The starting design is a 66-residue minibinder built around two helices, the second rich in aromatic and other hydrophobic residues. It has no well-defined position on its target, a MarR family DNA-binding transcriptional regulator from Eubacteriales (the sequence may be one domain of the protein). All structures here are models, and every verdict on binding is a prediction drawn from them, not a measurement.

Target: MRISDYLAMTKDTMSAYNRMCEPVLLKYDIPQVSFDILMFLENNPEFCTAQEISEVRGIKKNLVSVHVEKLVRASLLRRGTVSGDRRKISLAVTEKARPIIEAGLAAQQKFYERLTAGISEEDWAVYKRMNEHLAKNVREVLKEQD

Starting design: MSSSEKKEEIKELVKAARELEPKVKELVEEARKNGGSPELREEIKILAFFLFNFQYILYFILFYRN

This is the structural model for those sequences.
């Protein structure tokens, strides 16, 4: 496979995921970015701040701010404080968001099943280990002077 | 092991991928324009393969709970 093929496959995978989620977006009249924030918080309980959403999910900071405000006004998110540090604002999904989140989880499960069709759990585990090892090797390369 | 340690490891992986991505895109474009040596093209393939697979893993970690 050519290098450009790998980059295109990444873009195609992201597009396929968004397409699989579209029925949920239409049913609940929610923007993609708002939905992405809800699902990120649901699936990643170790992250809870706007900065973490921006850094880890890769959504521009101003866009996170706009959509968090929309979600709070719609009572789909609530703000709180981080235990042990009252200056940090945490974000949590609400019970009102639960129907949207459950529909999103079903869409994500369907996408996962379609994406991994024909791949054994054994092969998938090897694939995951390969990527962890490659990530380690790339970090070592980046530590060396350029 | 701990949630805090897992959180920091994920942040470091995401940071590394984001720092690497523009560099790989520049190298790919340079190789296309200038014909890049076979050795340079092979090295770029490894890095592009890593970026594809890393983004794939992030996709599952970030969008779907194991």

Each round mutates the binder and compares the variant with the running best, which at first is the starting design.

Round 1 introduces A48->Y/F54->L/I61->S, and predicted affinity stays about level. These mutations add a ring, remove another and make a hydrophobic position polar, all in the second helix. Neither version settles on the target, so there are no reliable contacts to compare, and the starting design stays.

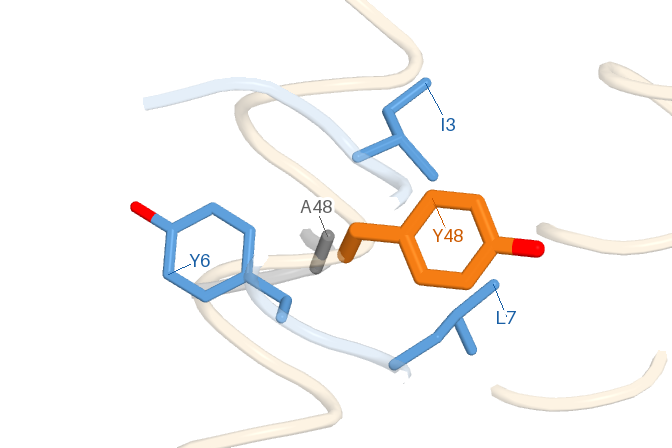
A48->Y near target I3, Y6 and L7, with the old side chain in gray, the new one in orange and target residues in blue. Throughout, dashed lines are the polar contacts of just the one model drawn; the text counts only contacts that most of the models share.

Round 2 tries I57->Q, with no real change in computed binding. A polar amide replaces a branched hydrocarbon in the second helix, but the placement remains uncertain and the mutation is not kept.

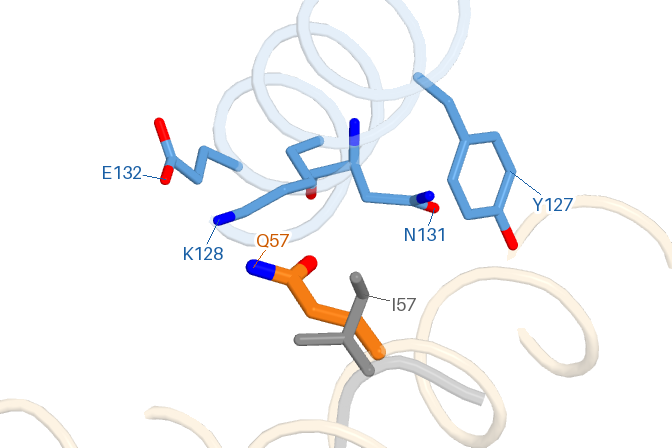
I57->Q near target Y127, K128, N131 and E132.

In round 3, Y56->N is expected to make little difference. This second-helix position trades its ring for a short polar side chain. With the binder still unplaced, the tie says little about what the tyrosine could offer, and it stays.

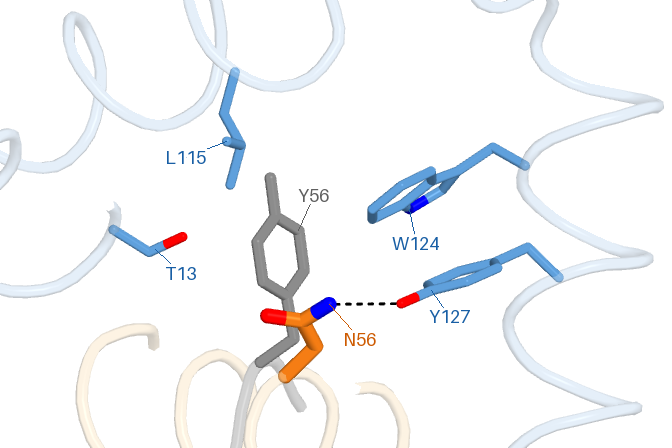
Y56->N near target T13, L115, W124 and Y127.

Round 4 combines I10->E/R18->K/F50->M, and predicted affinity decreases. The first helix gains an acid at a hydrophobic position and swaps one base for another, while the second loses a ring. Without a dependable pose on either side, the loss cannot be traced, and all three are dropped.

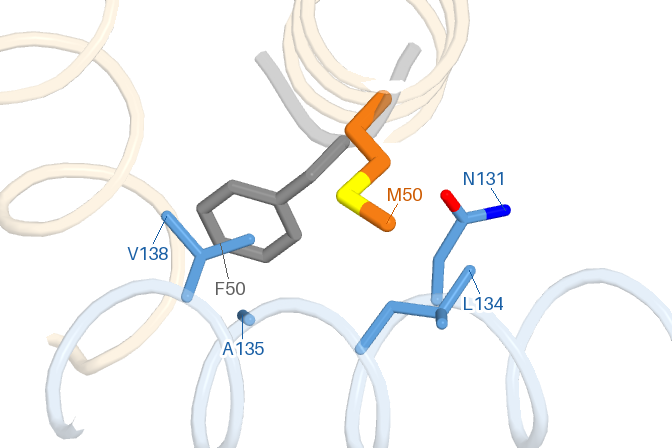
F50->M near target N131, L134, A135 and V138.

Round 5 tests F60->W, which leaves computed binding much as it was. The larger ring on the second helix does not give the binder a definite position, so phenylalanine remains.

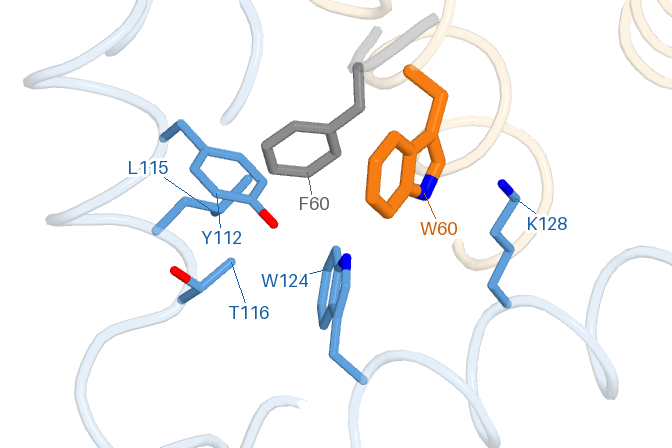
F60->W near target Y112, L115, T116, W124 and K128.

In round 6, K7->Y is expected to hurt. It removes a positive charge from the first helix, but no trustworthy contacts are available to explain the decline. The starting design is still the running best.

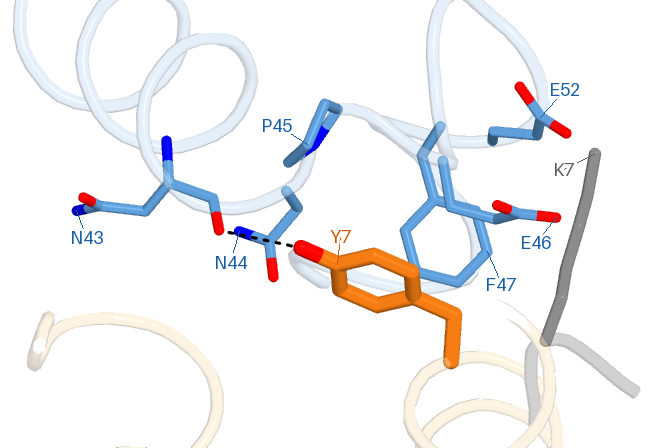
K7->Y near target N43, E46, F47 and E52.

Round 7 pairs F50->M/Y59->F, and predicted affinity increases. For the first time the binder takes a well-defined pose. On its second helix, M50 rests against target V138, and F59 sits among target M14, Y17 and F111.

Both sites are largely nonpolar. Flexible methionine may fit beside the valine more easily than a rigid ring, and removing the tyrosine hydroxyl may avoid the cost of burying a polar group. Neither mutation is tested alone, so they share the credit, and the pair becomes the running best.

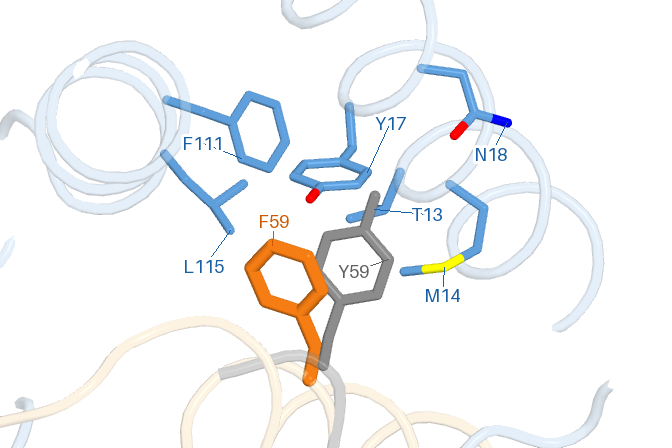
Y59->F near target M14, Y17 and F111.

With F60->Y/F63->P in round 8, computed binding goes down. In the running best, binder F60 lies against target Y112, L115, T116 and W124. Binder F63, at the end of the same helix, touches target M14 and R57 and makes a backbone hydrogen bond to target N43. The variant has no reliable pose. A hydroxyl in a greasy patch or a proline distorting the helix could each be responsible, and both are discarded.

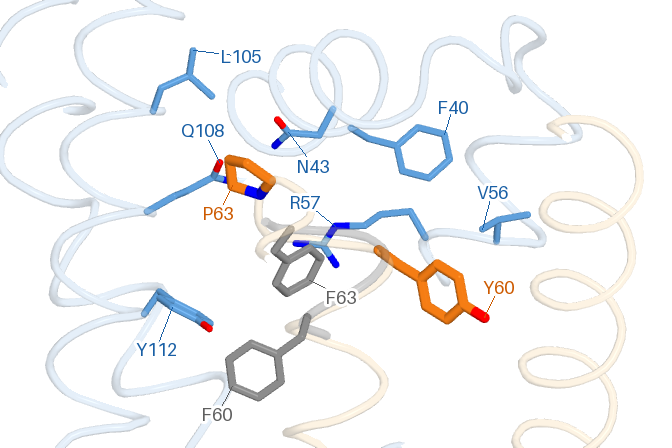
F60->Y/F63->P, laid onto the earlier design's pose, near target N43, R57, Q108 and Y112.

Round 9 makes K23->R, and predicted affinity holds steady. Neither side chain at this first-helix position keeps in touch with the target, which fits the tie. Elsewhere, binder M50 gains target L134 and binder I57 gains target W124, while binder Y64 loses its hydrogen bond and packing with target Q109. The running best is unchanged.

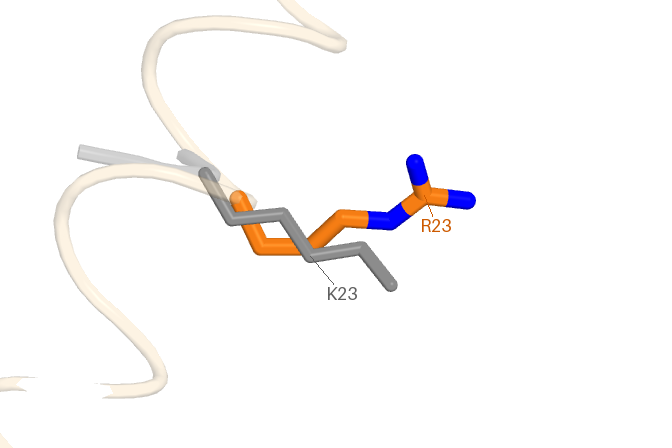
K23->R, with no target residue close enough to be drawn.

Round 10 brings E19->D/F63->H, expected neither to help nor to hurt. On the first helix, E19 only grazes target L142, whereas D19 forms a salt bridge with target R139. Binder H63 keeps the backbone bond to target N43, trades packing on target M14 for Y17, and hydrogen-bonds to target R57 where phenylalanine leaned against it.

The first helix also picks up target K136, V138 and R139, while binder Q55 stops packing against target T10. New polar bonds must compete with water, which may be why they bring no net gain. The pair is not kept.

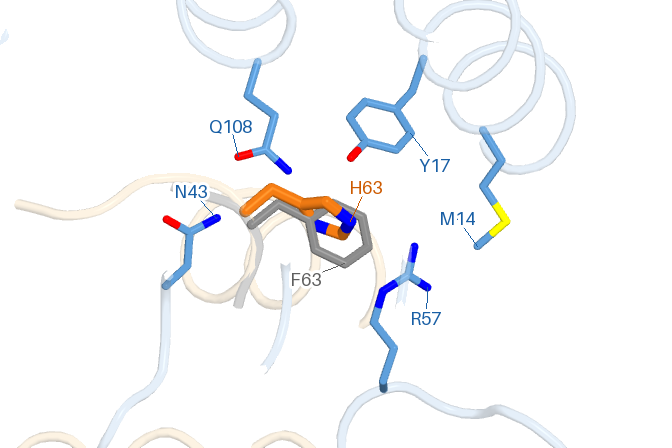
F63->H near target M14, Y17, N43 and R57.

Round 11 applies I44->L/M50->W/F63->Q, and predicted affinity decreases sharply. Beforehand, these second-helix residues touch target I3, V138, and the M14 and R57 site, respectively. Afterward the binder has no clear placement. Tryptophan may be too bulky beside target V138, and glutamine lacks the flat ring that phenylalanine and histidine share. The causes cannot be separated, and the set is rejected.

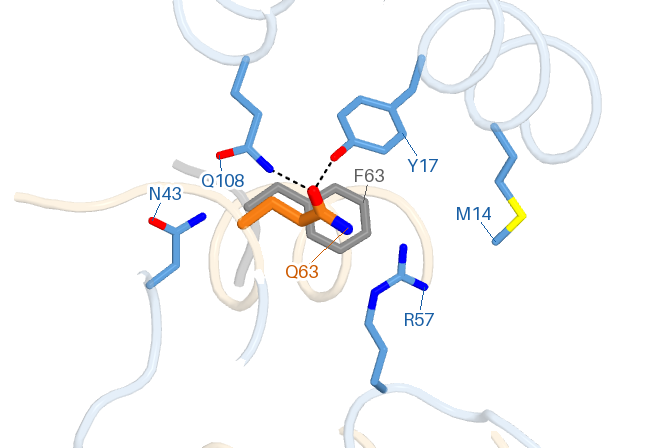
F63->Q near target M14, Y17, N43 and R57.

In round 12, I10->L/A16->S/F60->V sends computed binding down. In the running best, binder I10 leans on target F47, binder A16 just brushes target V138 and R139, and binder F60 covers the patch around target Y112 and W124. The pose again becomes uncertain. Valine may be too small for that patch, though the two first-helix mutations could also contribute. None is retained.

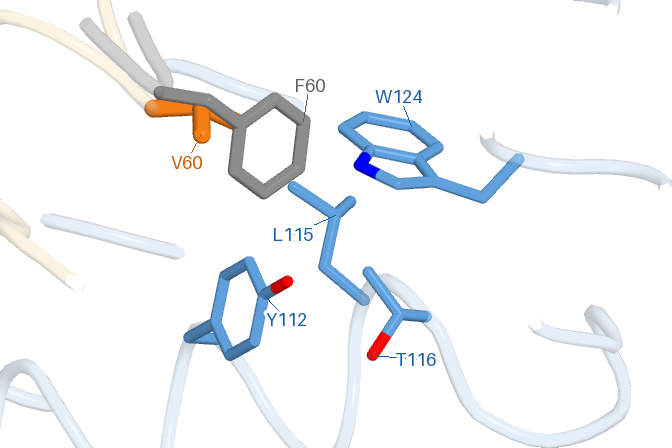
F60->V near target Y112, L115, T116 and W124.

Round 13 returns to I57->Q, and predicted affinity increases. Isoleucine touches target Y127, K128 and N131, while glutamine touches only N131, so added packing does not explain the gain. An amide may suit these polar neighbors better than a hydrocarbon, although no new hydrogen bond appears.

The same mutation made no difference in round 2, perhaps because the binder then had no settled interface to refine. Q57 joins the running best.

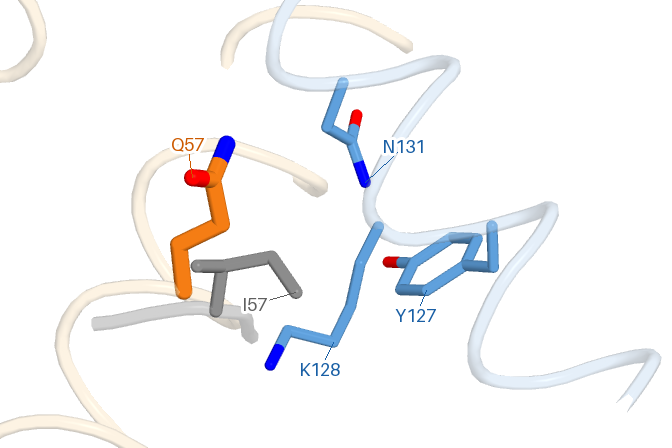
I57->Q near target Y127, K128 and N131.

Round 14 tries Q55->Y/F59->S/F63->P, which is expected to hurt badly. Binder Q55 normally hydrogen-bonds to target T10, while binder F59 and F63 both lie against target M14 and Y17. The mutations replace that amide and remove both rings, and the defined pose disappears. Stripping so much from one face of the second helix plausibly explains the large drop, though no single mutation can be blamed. The running best stands.

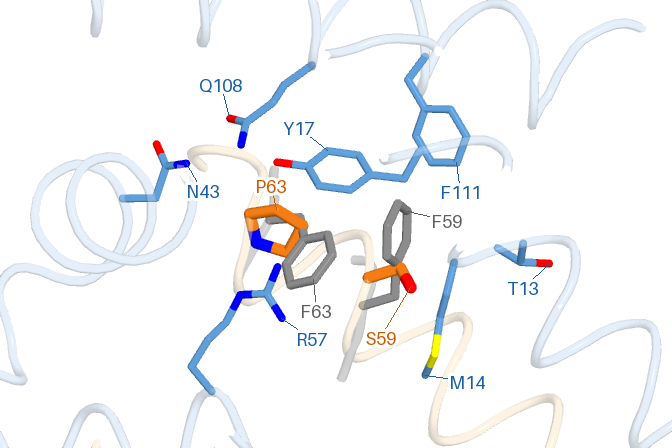
F59->S/F63->P near target M14, Y17, N43, R57 and F111.

In round 15, K23->R/F49->I/F54->L raises computed binding. Binder R23 now reaches target Q145, where lysine had no lasting contact. Binder I49 keeps the contact that phenylalanine made with target Y6. Binder L54 only skims target A135 and V138, whereas the ring pressed against A135. Binder L20 also gains target V138.

Smaller side chains on the second helix may let the first approach the target more closely. K23->R alone was neutral in an earlier background, but this round cannot apportion the gain. All three are carried forward.

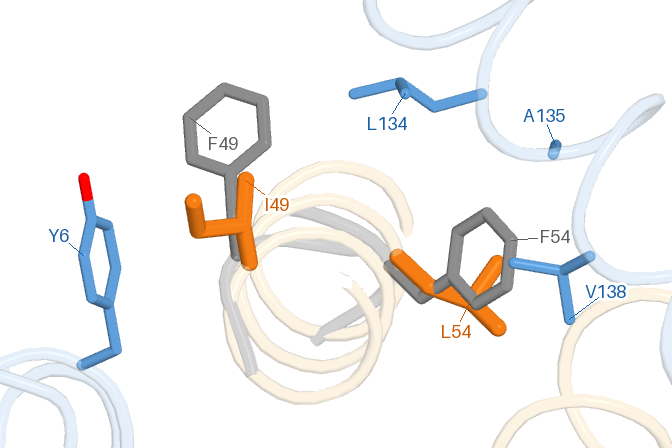
F49->I/F54->L near target Y6, L134, A135 and V138.

Round 16 tests F60->M, and predicted affinity decreases. Methionine keeps target Y112 and W124 but loses L115. Binder Y56 shifts toward target L115, W124 and Y127, giving up its hydrogen bond and packing with target T13. This single mutation suggests that a flexible chain fills the site less well than a broad ring, with a neighbor moving to compensate. F60 stays.

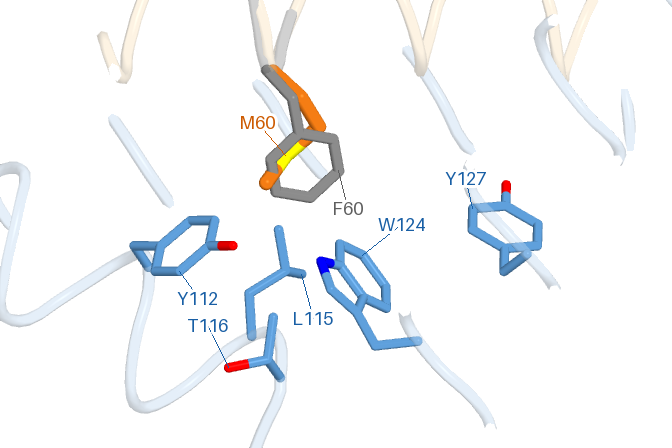
F60->M near target Y112, L115, T116, W124 and Y127.

In round 17, F52->V is expected to help. On the second helix, phenylalanine touches target Y6 and M9, while valine touches Y6 and L7. Further contacts form between binder V24 and target L7, binder M50 and target V141, and binder L54 and target V138, although binder F59 loses target T13.

The ring may have been propping the proteins apart, so that a compact hydrophobic residue lets several neighbors settle in. V52 enters the running best.

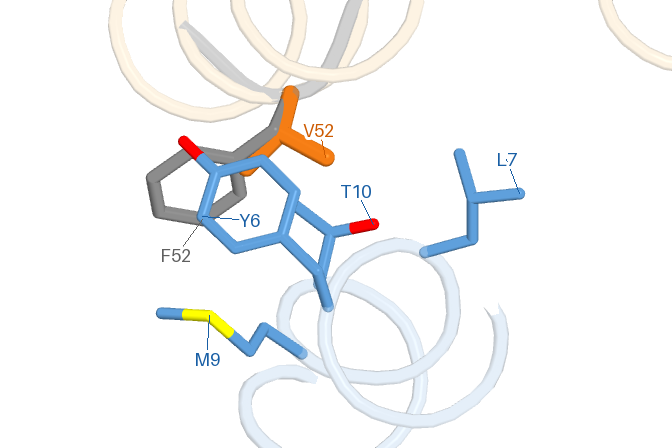
F52->V near target Y6, L7, M9 and T10.

Round 18 repeats F60->M in this background, and computed binding goes down. Methionine again holds target Y112 and W124 but misses L115. Binder N53 gains a hydrogen bond to target Y127, and binder Q57 and F59 pick up target N131 and T13, while binder R23 loses target Q145. The recurring loss of target L115 strengthens the case for phenylalanine, which is retained.

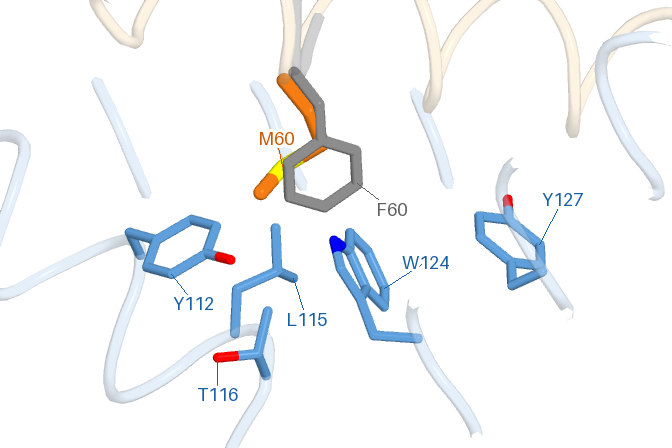
F60->M near target Y112, L115, W124 and Y127.

With K11->L in round 19, predicted affinity is essentially unchanged. Both side chains at this first-helix position rest on target F47, and binder M50 loses target V141. The hydrocarbon stem of lysine may already supply what leucine offers, and K11 stays.

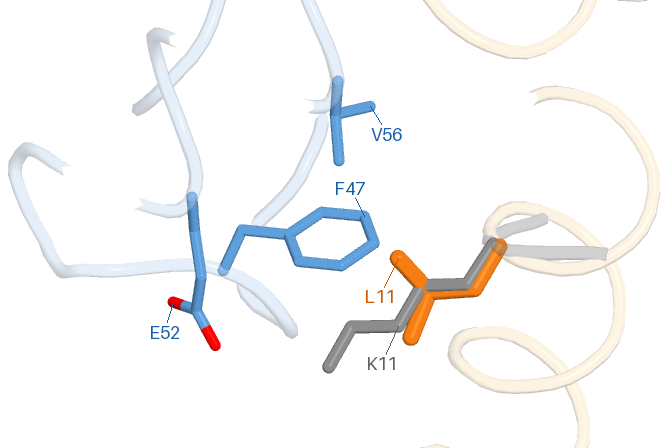
K11->L near target F47, E52 and V56.

The best design overall is the one from round 17, carrying K23->R/F49->I/F50->M/F52->V/F54->L/I57->Q/Y59->F. Its predicted binding is far better than that of the starting design, and its modeled interface is well defined.

Final design: MSSSEKKEEIKELVKAARELEPRVKELVEEARKNGGSPELREEIKILAIMLVNLQYQLFFILFYRN

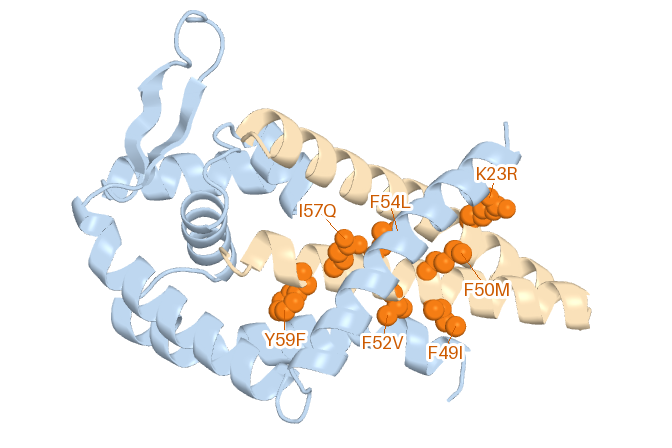
The whole final complex, with the target in pale blue, the binder in pale orange and the side chains that differ from the start as orange spheres.

For this target, the predictions favor a mostly hydrophobic second helix with rings concentrated near its end. Binder F60, against target Y112, L115 and W124, has the most direct support. Binder F59 meets target M14, F111 and L115. Binder F63 meets target M14, Y17 and R57, and histidine is tolerated there alongside E19->D.

Earlier in that helix, the models prefer nonaromatic hydrophobic side chains: binder I49 and V52 by target Y6, and binder M50 and L54 by target V138. Only V52 is tested alone. Binder position 57, beside target N131, does better with glutamine than isoleucine.

Polar contacts complete the modeled interface, although their individual worth is not established. Binder Q55 and Y56 hydrogen-bond to target T10 and T13, and binder K6, K7 and R65 form salt bridges with target E46, E52 and E42, respectively. On the first helix, binder I10 and K11 also cover target F47.

The predictions argue against methionine at binder position 60 and phenylalanine at 52. Less firmly, because they come in combinations, they discourage tryptophan at 50, serine at 59, valine or tyrosine at 60, and proline or glutamine at 63. They favor a side chain sized to each site over extra bulk or extra contacts for their own sake.